# Side-chain substitutions in an antibody Fv against the Zitchvirus ASC-1 transcription coactivator

The target sequence, which may be one domain of the protein: MTNWKINLTDTEYATFARTEQQTLIRPRFDVQRGDGAAIYRDGTWMAGLEVIHVAQNVPGVEAGHLVITFRNRRLESTQRVADSYRERVGHLDRSNAALRGQITRLRNRLAATVTPS

The starting Fv: VH: EVQLVQSGAEVKKPGASVKVSCKASGYTFTSFYIHWVRQAPGQGLEWIGGINPKSGKTKYRQKFQGRVTMTADTSTSTVYMELSSLRSEDTAVYYCARYEFQGGSVVREEESDVWGQGTLVTVSS VL: DVQVTQSPSSLSASVGDRVTITCRSSQSVPSFFGFSPLSWYLHKPGKAPQLLIYEASYRASGVPDRFSGSGSGTDFTLTISSLQPEDFATYYCMQEDGSSLTFGQGTKVEIK

Predicted structure:
Amino acid sequence: MTNWKINLTDTEYATFARTEQQTLIRPRFDVQRGDGAAIYRDGTWMAGLEVIHVAQNVPGVEAGHLVITFRNRRLESTQRVADSYRERVGHLDRSNAALRGQITRLRNRLAATVTPS
Amino acid sequence: EVQLVQSGAEVKKPGASVKVSCKASGYTFTSFYIHWVRQAPGQGLEWIGGINPKSGKTKYRQKFQGRVTMTADTSTSTVYMELSSLRSEDTAVYYCARYEFQGGSVVREEESDVWGQGTLVTVSS
Amino acid sequence: DVQVTQSPSSLSASVGDRVTITCRSSQSVPSFFGFSPLSWYLHKPGKAPQLLIYEASYRASGVPDRFSGSGSGTDFTLTISSLQPEDFATYYCMQEDGSSLTFGQGTKVEIK
């Protein structure tokens, strides 16, 4: 596995930010599936992405160029985080309900045993 | 093979200017930004600024704004950093470093960081 | 502006010791796919700084396995698992913030 620095052009950035599947076209280099890429825009670090596919000799693409596909980490990561939070909230809601029930029972017992004069 | 070679040591008086050169070889000069970093005696590393050699665009740390000028000469693959109104506090070793790619280019991250050998600038009365 | 603070500022250690240096950023550092724009450098007098760790946790080319980096958000750590004689130096974390670079103040590791 090799980690790469890849700088986006203005055109690539506009497209890259608006699409759910992220691809780039580059002159041939030694990129492989499973490599990582730090994505830069005008000297600014934007993201880290995983290369999931590399295609050569793609019709309509200039000879000697690769089409590189990156995992759409934003959608997958956001969904995983949302699912994790949903599950965590559910656990906390059940725990809070149980604790509130315990507090209510204890308050009722205290009220029954402490009679004001 | 990838190298940044800096100009030699300089001795300057307060109020003068110094211009340090950084000559690149072994890669496409216009494909990488060049940053300048210094270290004064007994102090840490301090970023001064950077230049895009293709466009000539610069960004300077606010502390140096107005006193520093960075330029690039693509015909000689050389970047220059000029610091004016020198003070004794400007005594330091100045380094140039290649850091990030221009748009559309790629590089292996583990190999992207290349530094010059350093240039000692001494400011003394 | 981003500020980066290292801890400790200096330490004394013996060969073979485990050394841990921390770096705290004033702003949360973004992280995707295990990548975060924070690096660690080693610097010895008379030599150029040497990249040790990039993207928070990846070793640069030729860096021994005893060096490791970790962390996310505002807190990052450089660990030297077994200090060697050549490791006595000053260590810096560096954060990329936009197109600007911000170095921590440094941690000097001295022989005890």

The site includes the target's strand T2–N7, the strand residues around its W45, and its loop residues F29, D30, D42 and G43. The heavy-chain CDR-H3 pairs backbone to backbone with the first strand, while the light-chain CDR-L1 covers the W45 region. Numbering is sequential along each chain.

Every structure and every effect on binding described here comes from computation rather than experiment. Each round makes one substitution in the incumbent, the best design so far.

## 1. Light-chain P37L

What happens when leucine replaces this CDR-L1 proline?

Computed binding goes down sharply, and the starting design remains the incumbent. The proline rests against target W45, whereas the leucine variant cannot be placed reliably. Proline's compact, rigid ring may both fit the tryptophan and shape the loop.

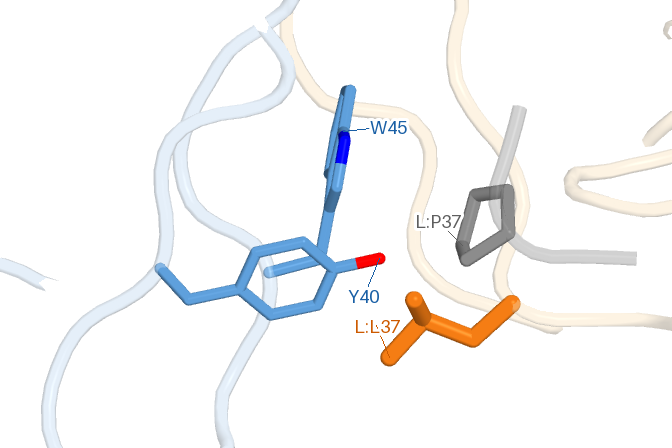
Light-chain P37L beside target Y40 and W45, with the old side chain gray, the new one orange and target residues blue. Each close-up shows one of several predicted models, with close polar atoms joined by dashes; the text goes by what most predictions agree on, which may be fewer bonds.

## 2. Heavy-chain F101L

How does leucine compare with phenylalanine at this CDR-H3 position?

The variant is expected to be a stronger binder and becomes the incumbent. Phenylalanine touches target N7, while leucine lies along K5, I6 and N7. A smaller, branched side chain probably settles against the strand more easily than a flat ring.

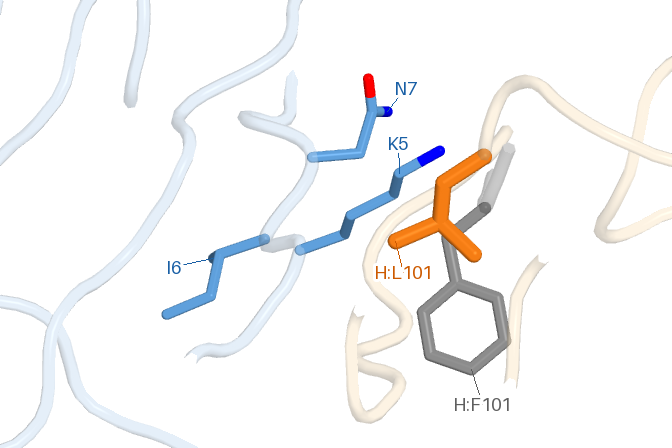
Heavy-chain F101L with target K5, I6 and N7.

## 3. Light-chain F35L

What does the same exchange do in CDR-L1?

Computed binding is essentially unchanged, and the incumbent keeps its phenylalanine. Leucine retains the contacts with target G36, A37 and G48 but gives up N3 and A38. Covering the shared patch with a hydrophobic group appears to be enough.

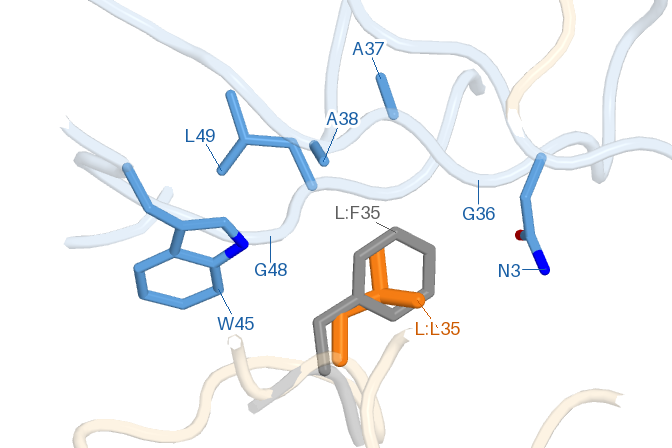
Light-chain F35L with target residues including N3, G36, A37, A38 and G48.

## 4. Light-chain Y58S

What follows from shortening this CDR-L2 tyrosine to serine?

The substitution is computed to be highly unfavorable and is dropped. In the incumbent, tyrosine lies against target M1 and N3. The variant's placement is uncertain, but serine is presumably too short to supply the packing that the ring provides.

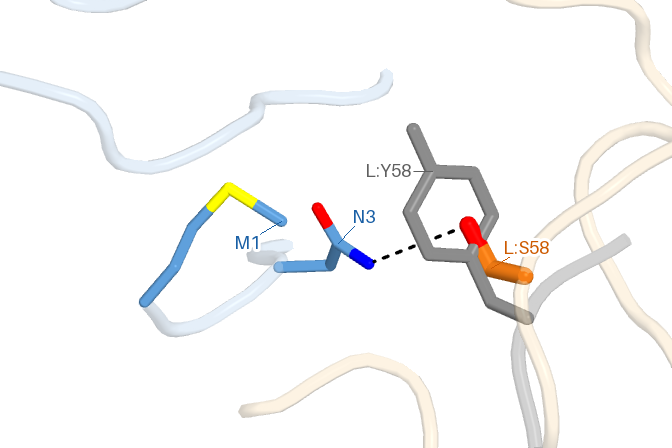
Light-chain Y58S with target M1 and N3.

## 5. Heavy-chain V106L

How does the design respond when this CDR-H3 valine grows by one carbon?

Computed binding falls steeply, so valine stays. It nestles among target I6, R26 and F29, and its neighbors on both sides pair with the target's backbone. With leucine, no dependable binding arrangement emerges. The longer side chain may crowd the niche and disturb that pairing.

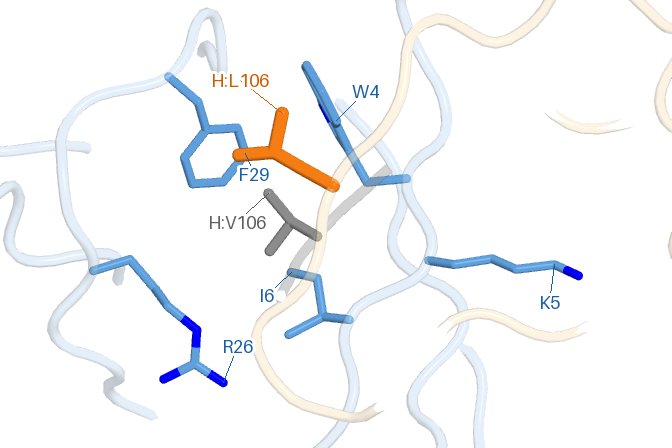
Heavy-chain V106L laid onto the earlier design's pose, with target W4, K5, I6, R26 and F29.

## 6. Light-chain P37F

What does an aromatic side chain do in place of this CDR-L1 proline?

The variant is expected to be a much weaker binder, and proline is retained. Proline's contact with target W45 gives way to a complex too uncertain to interpret. Since leucine fares similarly, hydrophobicity alone seems insufficient here, and small size or backbone restraint probably matters.

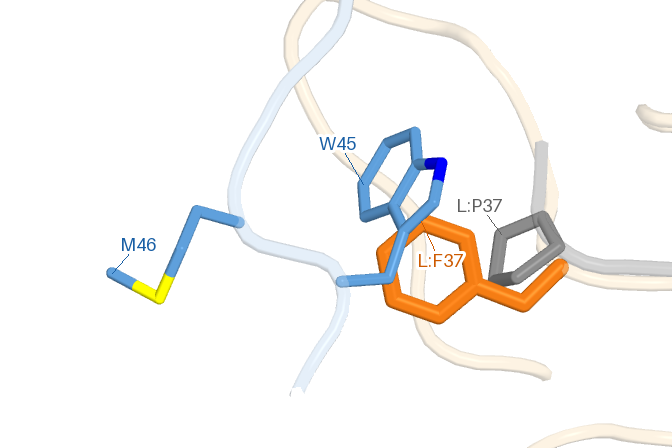
Light-chain P37F laid onto the earlier design's pose, with target W45 and M46.

## 7. Heavy-chain E100R

What is the effect of reversing this charge in CDR-H3?

Computed binding goes down, and the incumbent stands. Glutamate sits against target Y40 and G43, while arginine's contacts cannot be assigned with confidence. Its extra length, or repulsion from nearby target K5, could be responsible.

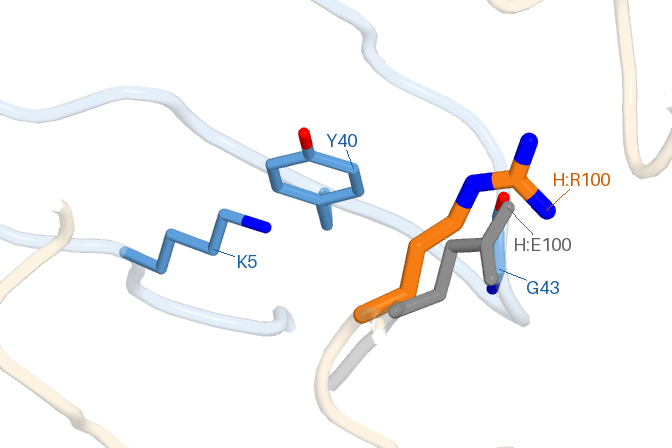
Heavy-chain E100R laid onto the earlier design's pose, with target K5, Y40 and G43.

## 8. Heavy-chain L101D

How does aspartate compare with the leucine now at this CDR-H3 position?

It is computed to be unfavorable, so leucine carries forward. Packing along target K5, I6 and N7 is replaced by a backbone hydrogen bond to N7, and heavy-chain N52 gains a hydrogen bond to target D42. These bonds apparently do not repay the lost packing. Of the three residues compared here, the medium-sized hydrophobic one seems to fit best.

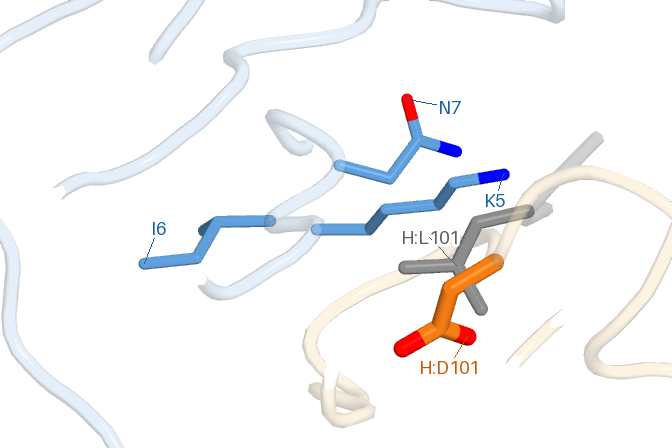
Heavy-chain L101D with target K5, I6 and N7.

## 9. Light-chain Y54Q

What happens when glutamine takes the place of this framework tyrosine?

A large drop in computed binding follows, and tyrosine is kept. It both hydrogen-bonds to target N3 and presses against it, whereas the variant has no trustworthy docked position. Glutamine can also form hydrogen bonds, but it may lack the reach and rigid surface to do both jobs.

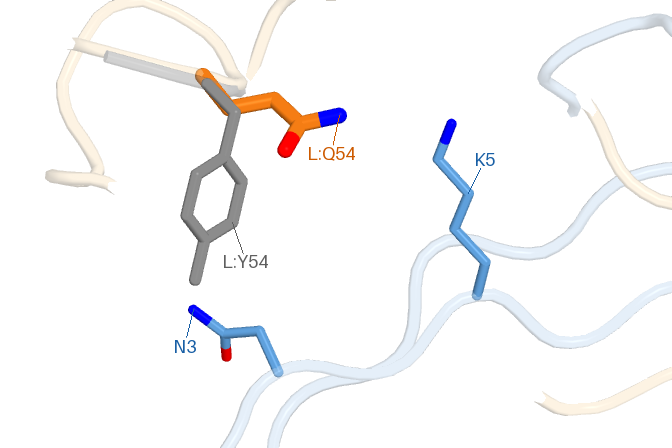
Light-chain Y54Q laid onto the earlier design's pose, with target N3 and K5.

## 10. Light-chain P30D

How does the design fare with aspartate replacing the other CDR-L1 proline?

It is expected to bind far more weakly, leaving the incumbent in place. This proline also leans on target W45, and the variant's contacts are unresolved. A charged group is plausibly a poor partner for the indole ring, and the loop may also lose rigidity.

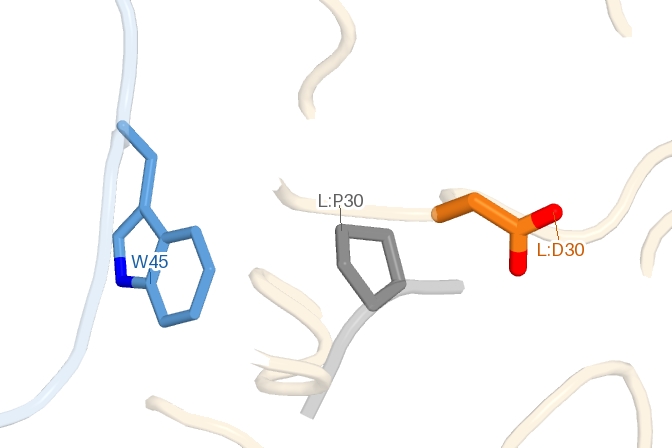
Light-chain P30D laid onto the earlier design's pose, with target W45.

## 11. Heavy-chain G104D

What does aspartate do in place of this CDR-H3 glycine?

Computed binding goes up sharply, and the variant becomes the incumbent. Aspartate keeps glycine's backbone hydrogen bond to target R26 and adds packing against that residue. A negative charge near arginine may help, although no salt bridge between them is modelled.

Elsewhere, heavy-chain E100 gains a hydrogen bond to the backbone of target G43, and light-chain E96 gains a salt bridge with target K5. Heavy-chain Y33 loses its contacts with target D42 and G43. Part of the benefit may therefore come from a wider adjustment of the interface.

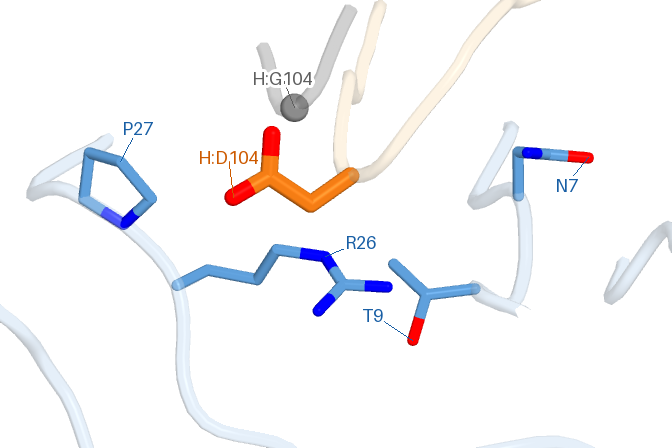
Heavy-chain G104D with target N7, T9, R26 and P27.

## 12. Light-chain G98K

What results from giving this CDR-L3 glycine a lysine side chain?

The substitution is computed to be strongly unfavorable and is set aside. Glycine only grazes target D42, G43 and T44. In the variant, both the lysine and light-chain S99 form backbone-to-backbone hydrogen bonds with target G43. These added contacts do not explain the decline.

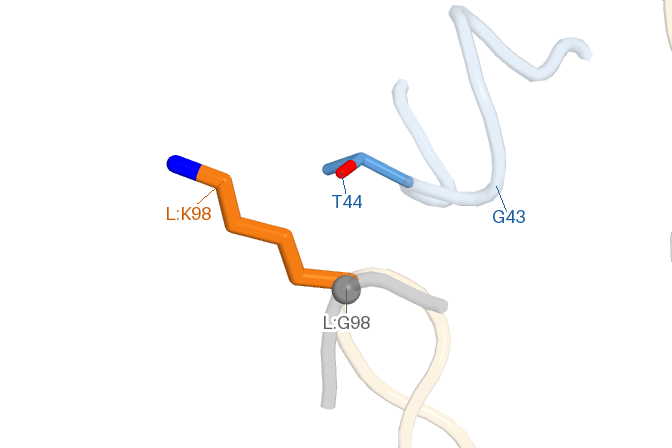
Light-chain G98K with target G43 and T44.

## 13. Light-chain S99A

What happens when the neighboring CDR-L3 serine becomes alanine?

The variant is expected to be a weaker binder, so serine remains. Either residue makes only glancing contact, serine with target D42 and G43, alanine with G43 and T44.

The cost may be indirect. Heavy-chain E100 loses its hydrogen bond to target G43, heavy-chain D104 its packing against target R26, and light-chain E96 its salt bridge with target K5. In exchange, target Y40 gains packing from heavy-chain E100 and a hydrogen bond from light-chain E96, and heavy-chain S112 meets target K5. The trade seems not to compensate.

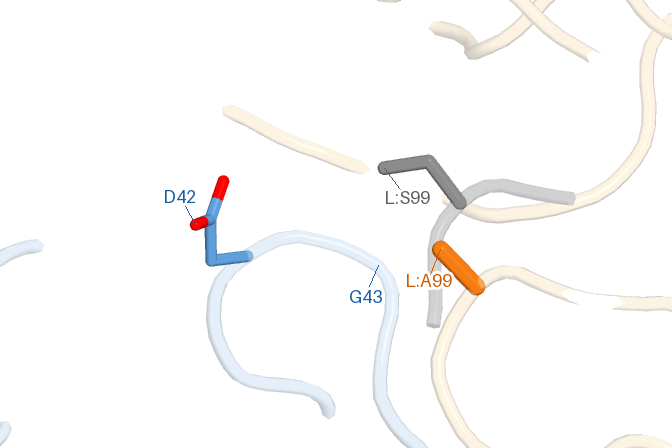
Light-chain S99A with target D42 and G43.

## 14. Heavy-chain R108I

How does isoleucine compare with arginine at this CDR-H3 position?

Computed binding goes far down, and arginine is kept. It stretches along target T2 and W4 and forms a salt bridge with target D30. The variant cannot be positioned with confidence, but a short, uncharged side chain would forfeit the salt bridge and probably some packing.

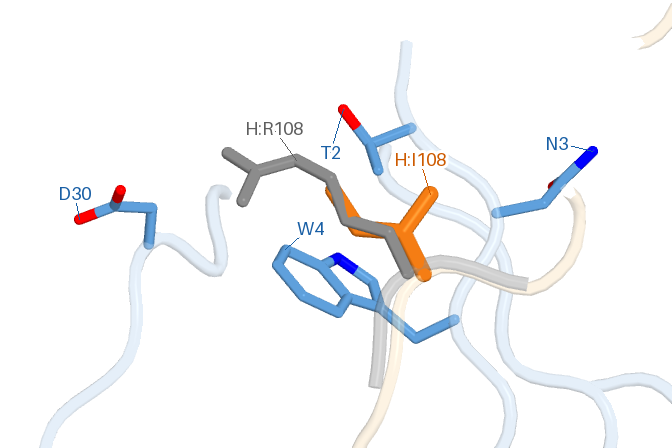
Heavy-chain R108I laid onto the earlier design's pose, with target T2, N3, W4 and D30.

## The final design and what the target wants

The best design of the series carries heavy-chain F101L and G104D. It is expected to be a much stronger binder than the start, and its interface is predicted with confidence.

Its sequence: VH: EVQLVQSGAEVKKPGASVKVSCKASGYTFTSFYIHWVRQAPGQGLEWIGGINPKSGKTKYRQKFQGRVTMTADTSTSTVYMELSSLRSEDTAVYYCARYELQGDSVVREEESDVWGQGTLVTVSS VL: DVQVTQSPSSLSASVGDRVTITCRSSQSVPSFFGFSPLSWYLHKPGKAPQLLIYEASYRASGVPDRFSGSGSGTDFTLTISSLQPEDFATYYCMQEDGSSLTFGQGTKVEIK

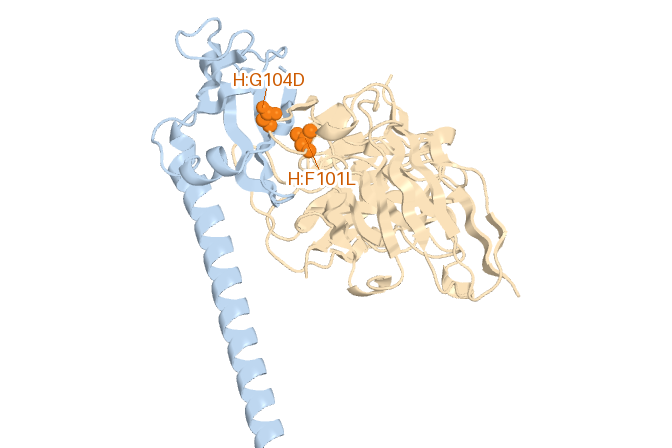
The whole final complex, with the target pale blue, the binder pale orange and the side chains that differ from the start as orange spheres.

The predictions favor a CDR-H3 that pairs with the backbone of target N3, K5 and N7. On the heavy-chain side, they prefer leucine at 101 along that strand, aspartate at 104 beside target R26, and compact valine at 106 among target I6, R26 and F29. They also prefer heavy-chain E100 near target G43 and heavy-chain R108 reaching target D30.

On the light-chain side, they favor prolines at 30 and 37 against target W45, tyrosines at 54 and 58 against target N3, and glycine and serine at 98 and 99. Light-chain position 35 accepts either phenylalanine or leucine.

The predictions argue against extra bulk at heavy-chain 106 or light-chain 37, positive residues at heavy-chain 100 or light-chain 98, and aspartate at heavy-chain 101 or light-chain 30. They likewise disfavor trading those two light-chain tyrosines for smaller polar residues, or heavy-chain R108 for a short hydrophobic one.